# Side-chain swaps in a nanobody against an Ectothiorhodospira lysyl-tRNA synthetase

The starting design was a 126-residue nanobody that sat with CDR1 and CDR3 against a patch of helices and loops. Its target was a class 2 lysyl-tRNA synthetase from Ectothiorhodospira, possibly just one domain of it.

Target sequence: MDKSRLYRHAKELRQQSTDAENLLWYHLRGRRMWGLKFRRQKVIGPYIVDFVCIEAGLIIEADGGQHADRCLRDSERSAFLEQRGFEVLRFWNHEILLETECVLRQIWEVLDRRG

Starting nanobody: QVQLVESGGGLVQAGGSLRLSCAASGRTLSRFSVGWFRQAPGKEREIVGAITGLEGTTYYADSVRGRVTISRDYAQNTVYLQMNSLKPEDTAVYYCAATPFGYLGVITTPSSYWYWGQGTQVTVSS

Computed backbone of the complex, before any changes:
């Protein structure tokens, strides 16, 4: 495989991840969603989570869009966070960028359920 | 879920007043922004005004500025649209809508609202 194509592909994936996280943060920052405070890049135990609302016990993670990665992800991370009272909600970066309203509605539905 | 029910519509003479009510059930509106929209036949739905849930800041469209007031009754989980000096061009179906977001740009855009009432007809005769 051409190294130039690999580099460009990796750069595109990194840019999509940055764009997706920034877009989601735009909607969550400043208590914009239901007056709830979200924090970005928060350390919880040995992990750094993309977004967390401590009050609601909700962690949101933006993922590089790899379906197999979601299925093979280490359950140790999820178990640790869930044992501490958090629910973990994951979205592909592609979903965040292209189906933003659907993503925000799913976040809202989890927040609504958890009170 | 939030269910919204409008009331208070009807027929009124030009120059008259009406108060529309938007009663909510299923969840308190206290953190929601509530918008009032209207749609005349053959036209797109347009903002009349809105009140934010977090700060209670109000916004009014230029076409109704000075003639309408939005207020909120937290105890009854109801938002009101008081309309004065009504004109025939105010004739439309009026809808209330709610969104969990409370910032400018979102509260004026119909697609940003997630819960909608069924609407109440307001007819202003000459």
């Amino acid at each position: 495989m051409d190294k130039s194509r690999l580099y460009r592909h990796a750069k595109e994936l990194r840019q999509q991840s940055t764009d997706a996280e920034n877009l989601l943060w735009y909607h969550l920052r400043g208590r914009r969603m239901w007056g709830l405070k979200f924090r970005r890049q928060k350390v919880i135990g040995p992990y750094i989570v993309d977004f967390v609302c401590i009050e609601a016990g909700l962690i949101i993670e933006a993922d590089g869009g790899q379906h197999a990665d979601r299925c093979l992800r280490d359950s140790e991370r999820s178990a640790f966070l869930e044992q501490r009272g958090f629910e973990v909600l994951r979205f592909w970066n592609h979903e965040i960028l292209l189906e933003t309203e659907c993503v925000l509605r799913q976040i809202w539905e989890v927040l609504d359920r958890r009170g | 879920q939030v269910q919204l029910v409008e009331s208070g519509g009807g027929l009124v003479q030009a120059g008259g007043s009406l108060r529309l009510s938007c009663a909510a059930s299923g969840r308190t509106l206290s953190r929601f922004s509530v918008g009032w929209f209207r749609q005349a036949p053959g036209k797109e739905r347009e903002i009349v005004g809105a009140i934010t849930g977090l700060e209670g800041t109000t916004y009014y469209a230029d076409s109704v500025r000075g003639r309408v007031t939005i207020s909120r009754d937290y105890a009854q989980n109801t938002v009101y649209l008081q309309m004065n000096s009504l004109k025939p061009e105010d004739t439309a179906v009026y809808y209330c809508a709610a969104t969990p977001f409370g910032y400018l740009g979102v509260i004026t855009t119909p697609s940003s609202y997630w819960y909608w009432g069924q609407g109440t007809q307001v007819t202003v005769s000459s």

Numbering runs sequentially along each chain and follows no antibody scheme. All structures and binding outcomes here were computed, and none was measured.

In CDR1, R27, R31 and F32 gathered around the target's W34, with R27 also forming a salt bridge to target D112 and F32 reaching target W108. In CDR3, P100 lay against both tryptophans and shared a backbone hydrogen bond with W34. F101 rested on the target's M33 and L104, Y103 on its Y26, H27 and R32, and W114 on its L104, R105 and W108.

Each step swapped nanobody residues in the baseline, meaning the best design up to then.

## Step 1: F32->G and P100->S

Swapping F32->G and P100->S left the predicted hold on the target looser than the baseline's. Both original rings had packed against the target's W34 and W108, and the variant could not be placed with confidence. Losing nonpolar surface and loop stiffness may have mattered, though the swaps could not be judged separately.

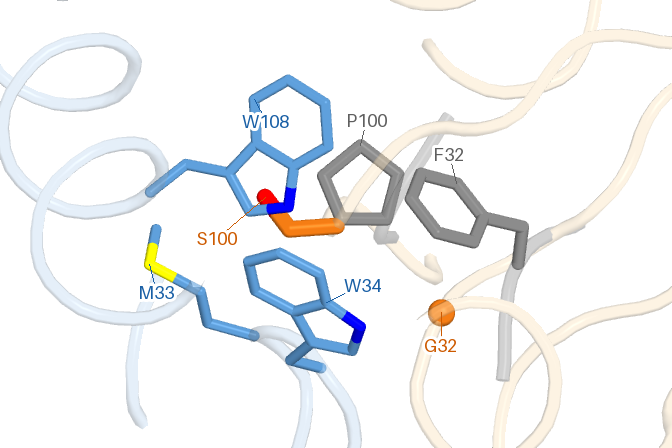
F32->G and P100->S near target M33, W34 and W108, with old side chains gray, new ones orange and target residues blue. These views use one predicted model apiece and draw its polar contacts as dashes; the text counts only contacts that most of the models share.

## Step 2: R27->Y and W114->A

The R27->Y, W114->A variant was predicted to engage the target less strongly than the baseline. No reliable pose emerged. Tyrosine cannot form arginine's salt bridge to target D112, and alanine is too small to cover the target helix as W114 had, so either could have contributed.

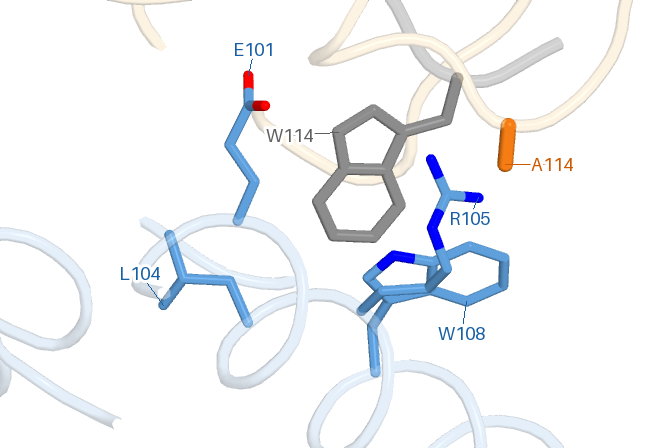
W114->A beside target E101, L104, R105 and W108.

## Step 3: F101->Y and Y113->H

Next came F101->Y and Y113->H, and the computed effect on binding was an impairment. F101 had lain on the target's M33 and L104, while Y113 only grazed its R105. A hydroxyl might sit poorly in that greasy spot, but the variant's pose was too uncertain to tell.

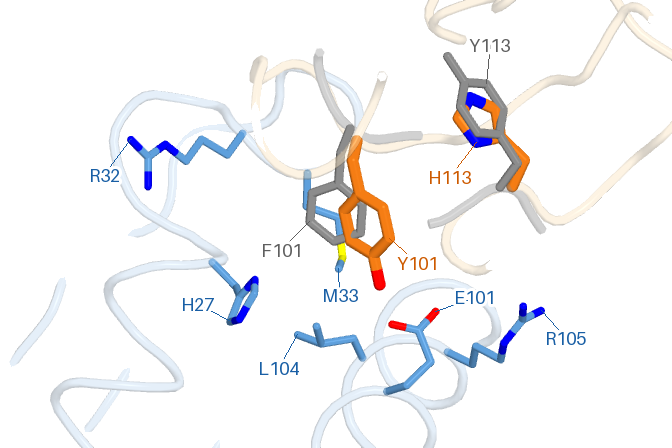
F101->Y and Y113->H with target residues including M33, L104 and R105.

## Step 4: F101->L

The model said F101->L greatly strengthened the interface. Leucine kept the contact with target M33 and gave up target L104, while the nanobody's neighboring P100 gained packing on M33. A smaller, still hydrophobic side chain probably let the loop settle more snugly. This variant became the baseline.

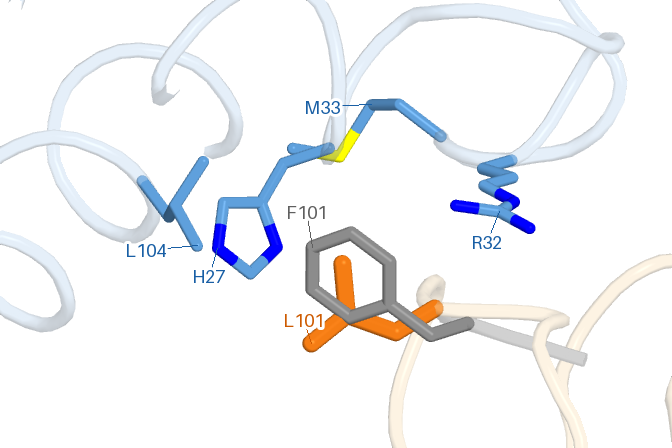
F101->L beside target H27, R32, M33 and L104.

## Step 5: L54->Q and Y103->R

The L54->Q, Y103->R variant was expected to bind less tightly than the baseline. In CDR2, L54 had brushed the target's R31 and G35, whereas glutamine made no lasting contact. R103 still packed on target Y26 and R32 and added a hydrogen bond to Y26. Putting a positive charge beside the target's R32 may have offset that bond, or the cost may have come from losing leucine.

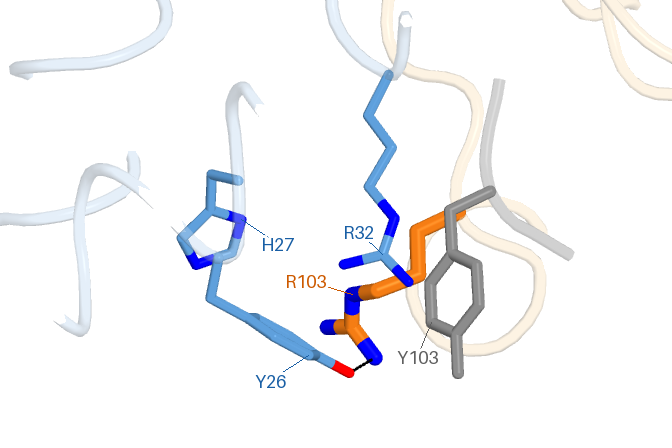
Y103->R beside target Y26, H27 and R32.

## Step 6: R27->F and Y103->Q

Grafting R27->F and Y103->Q onto the baseline loosened its predicted grip considerably. R27 had packed on both target tryptophans and held D112 by a salt bridge and a backbone hydrogen bond. Y103 had lain against target Y26 and R32. With that charge and that ring both gone, the model found no trustworthy placement.

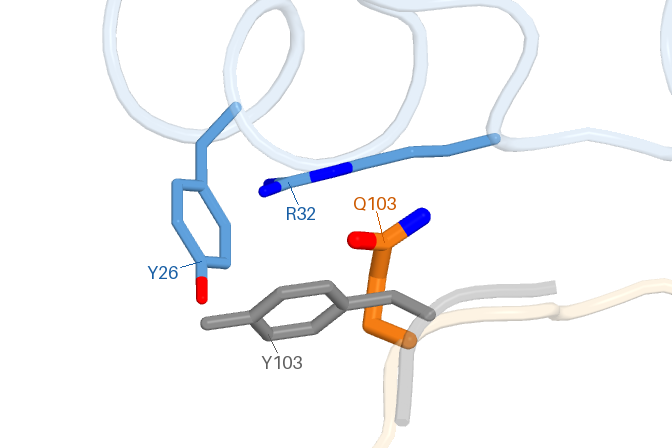
Y103->Q near target Y26 and R32, with the variant laid onto the earlier design's pose.

## Step 7: Y103->F and Y115->R

Y103->F with Y115->R left the modelled hold much looser. F103 preserved the packing on target Y26 and R32. At CDR3 position 115, arginine lay against target W108 without the hydrogen bond tyrosine had made to it. That lost bond was a plausible cause, although Y103 lost its hydroxyl at the same time.

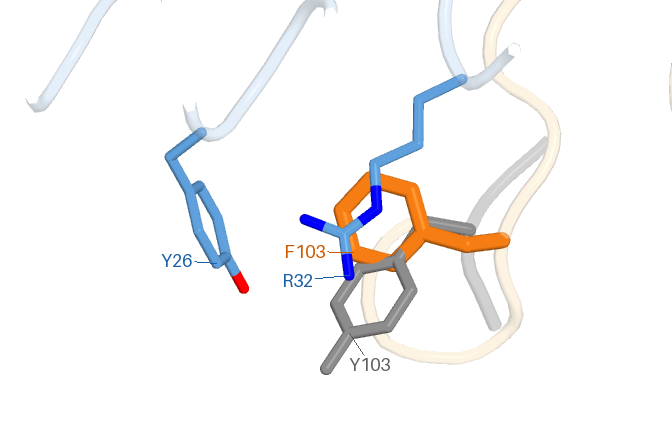
Y103->F beside target Y26 and R32.

## Step 8: F32->V and W114->G

The F32->V, W114->G variant engaged the target less strongly than the baseline in the prediction. Valine reached target W34 but not W108, and glycine only skimmed the helix that W114 had covered.

The surrounding contacts shifted too. The nanobody's L101 picked up W108, P100 left M33, and Y115 traded its hydrogen bond to W108 for one to D112 plus packing on W34. These rearrangements apparently did not make up for two missing aromatics.

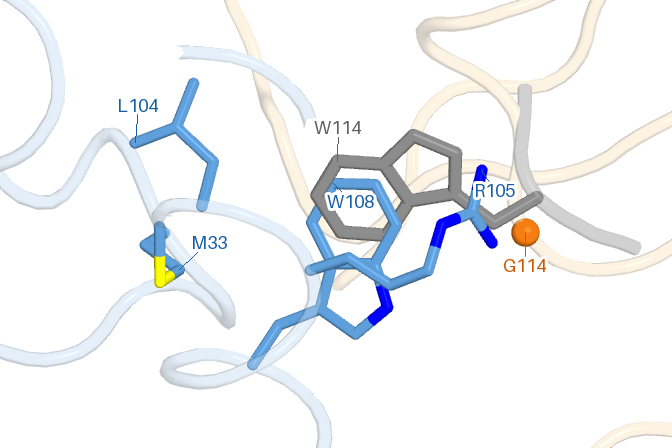
W114->G with target M33, L104, R105 and W108.

## Step 9: F32->Y and L101->F

The nanobody was changed by F32->Y and L101->F, and a large predicted impairment followed. F32 had packed on the target's tryptophans and L101 on its M33, but the variant had no dependable pose. Restoring phenylalanine undid step 4, which could explain much of the drop and left tyrosine's share unclear.

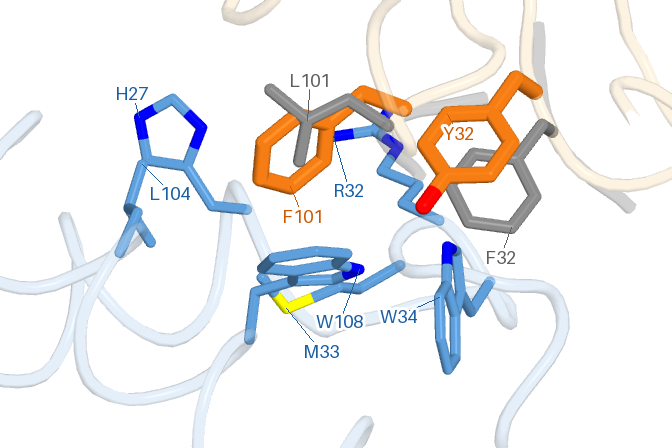
F32->Y and L101->F with target residues including M33, W34 and W108.

## Step 10: L54->G

According to the model, L54->G weakened the interface sharply. Leucine's light touch on target R31 and G35 hardly explained why the variant could no longer be placed confidently. Its hydrophobic bulk may have helped support the binding loops, a job neither glycine nor the glutamine of step 5 would do well.

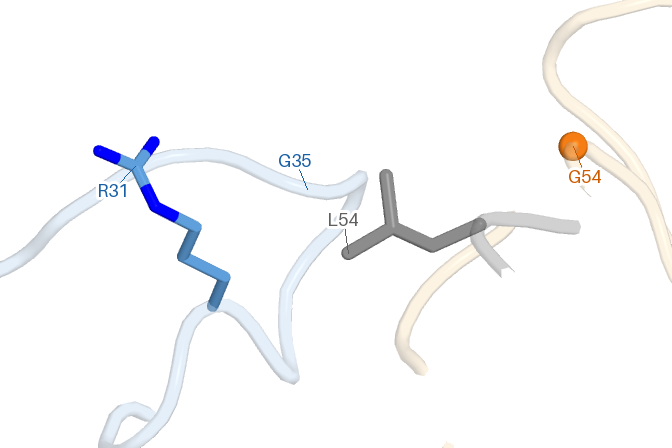
L54->G near target R31 and G35.

## Step 11: T52->S and G105->V

The T52->S, G105->V variant was expected to bind more tightly than the baseline. Position 52 in CDR2 made no stable target contact before or after, while V105 in CDR3 gained a faint one with target Y26. The nanobody's R31 also recovered a hydrogen bond to the backbone of target W34, seen in the starting design. Subtle loop repositioning may have been responsible, and both swaps were carried forward.

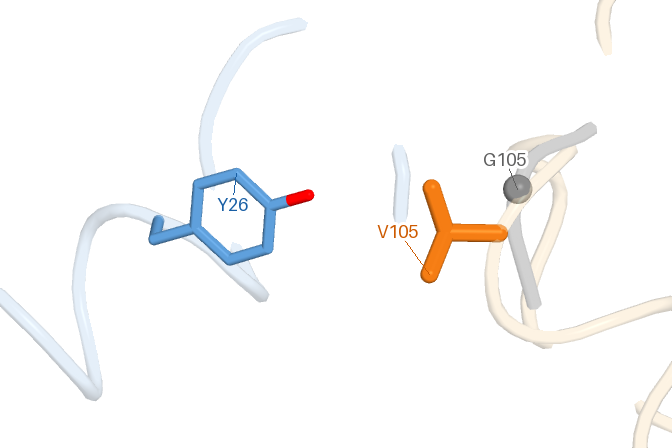
G105->V near target Y26.

## Step 12: F32->Y and Y115->F

Adding F32->Y and Y115->F to the baseline greatly loosened its computed grip. Y32 still packed on both target tryptophans, and F115 still lay on W108 but could not hydrogen bond to it. The nanobody's Q1, P100 and Y103 also lost contacts with target D112, M33 and H27, respectively. As in step 7, a missing hydroxyl at 115 accompanied a big drop, though the new hydroxyl at 32 could also have disturbed the fit.

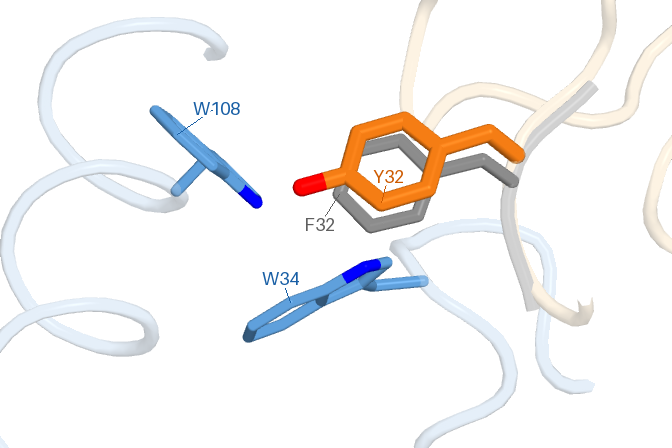
F32->Y beside target W34 and W108.

## Step 13: R31->K and F32->R

R31->K and F32->R left the predicted hold far looser, with no convincing pose. The nanobody's R31 had packed on target W34 and hydrogen bonded to its backbone. Lysine keeps the charge but lacks arginine's flat guanidinium group, and arginine at 32 put a charge where a nonpolar ring had met the tryptophans. Either could have hurt.

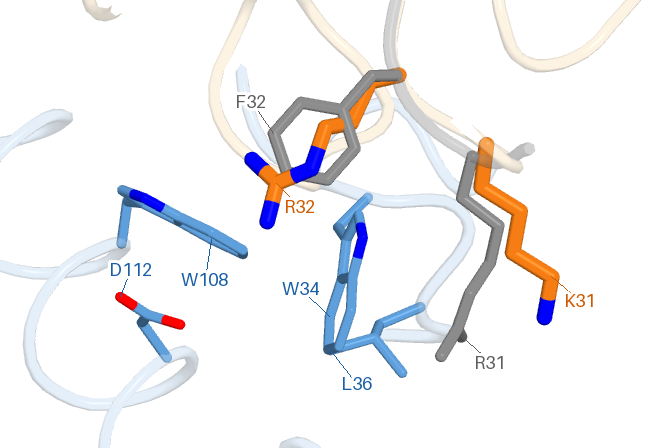
R31->K and F32->R near target W34, L36, W108 and D112, with the variant laid onto the earlier design's pose.

## Step 14: R31->H and L101->A

The R31->H, L101->A variant was modelled as engaging the target much less strongly than the baseline. Its placement was uncertain. Histidine may have been too short to reach the backbone of target W34, and alanine too small to replace leucine on target M33.

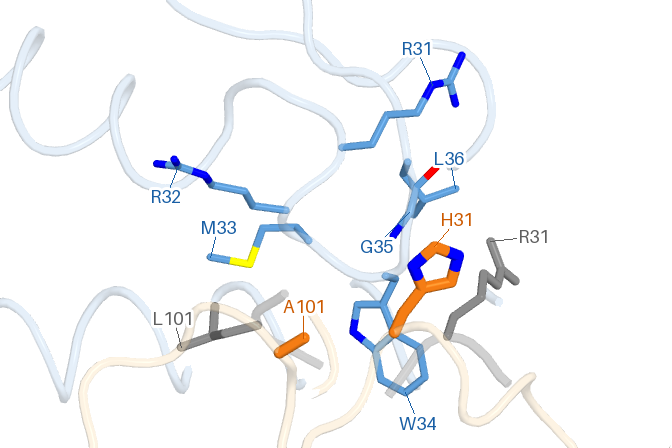
R31->H and L101->A along target residues R31 to L36.

## Step 15: T109->S and W114->Y

With T109->S and W114->Y, the predicted effect on binding was an enhancement. Position 109 in CDR3 had no persistent target contact either way. Y114 gave up target L104, kept packing on R105 and W108, and added a hydrogen bond to the R105 backbone. Unlike alanine or glycine, it offered both a ring and a polar group, making it the likelier contributor, though it was never tested alone. Both swaps joined the baseline.

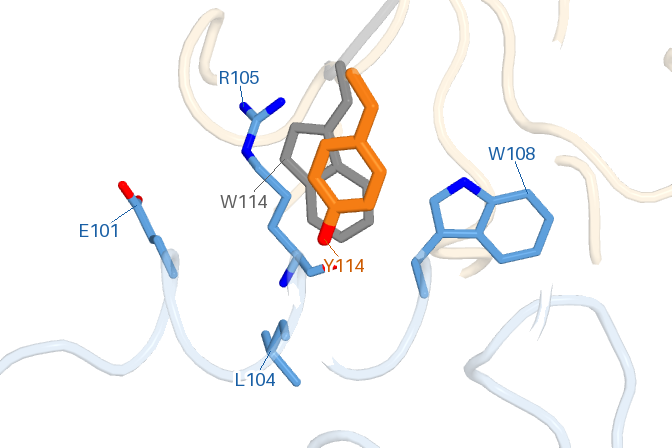
W114->Y beside target E101, L104, R105 and W108.

## Step 16: R27->F and Y113->D

The model said R27->F with Y113->D weakened the interface substantially, and it gave no reliable pose. Phenylalanine could not reproduce R27's salt bridge and hydrogen bond to target D112. Aspartate might have seemed a match for target R105, which Y113 had grazed, but any such benefit was not enough.

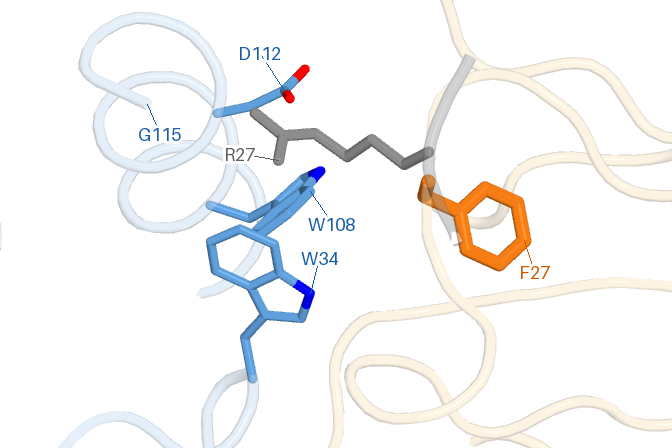
R27->F near target W34, W108, D112 and G115, with the variant laid onto the earlier design's pose.

## The resulting design

The best design came from step 15 and carried T52->S, F101->L, G105->V, T109->S and W114->Y. It was predicted to bind far better than the start, with a confidently modelled interface.

Final nanobody: QVQLVESGGGLVQAGGSLRLSCAASGRTLSRFSVGWFRQAPGKEREIVGAISGLEGTTYYADSVRGRVTISRDYAQNTVYLQMNSLKPEDTAVYYCAATPLGYLVVITSPSSYYYWGQGTQVTVSS

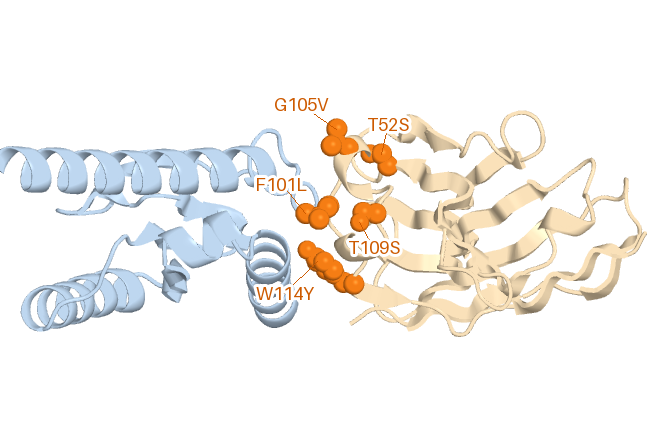
The whole final complex, with the target pale blue, the nanobody pale orange and side chains that differ from the start as orange spheres.

## What this target wants from a binder

The predictions favored a binder built around the target's W34 and W108. That meant F32 and P100 packing on both, R31 bonding to the W34 backbone, and R27 reaching across W34 to pair with D112. These positions were only swapped in pairs, so their individual importance remained an inference.

In CDR3, the clearest preference was a medium-sized aliphatic side chain, leucine, at 101 against target M33. Tyrosines, which both pack and hydrogen bond, were favored at 103 by target Y26, H27 and R32, at 114 by R105, and at 115 by W108. Backbone hydrogen bonds from the nanobody's P100 and G102 to target W34 and R32 helped seat the loop. Nearer the edge, the predictions favored keeping L54 and accepted S52, V105 and S109.

They argued against an aromatic at 101 and glycine at 54. Less directly, they also discouraged replacing either CDR1 arginine, changing F32, cutting 101 or 114 down to a tiny residue, or removing the hydroxyl at 115.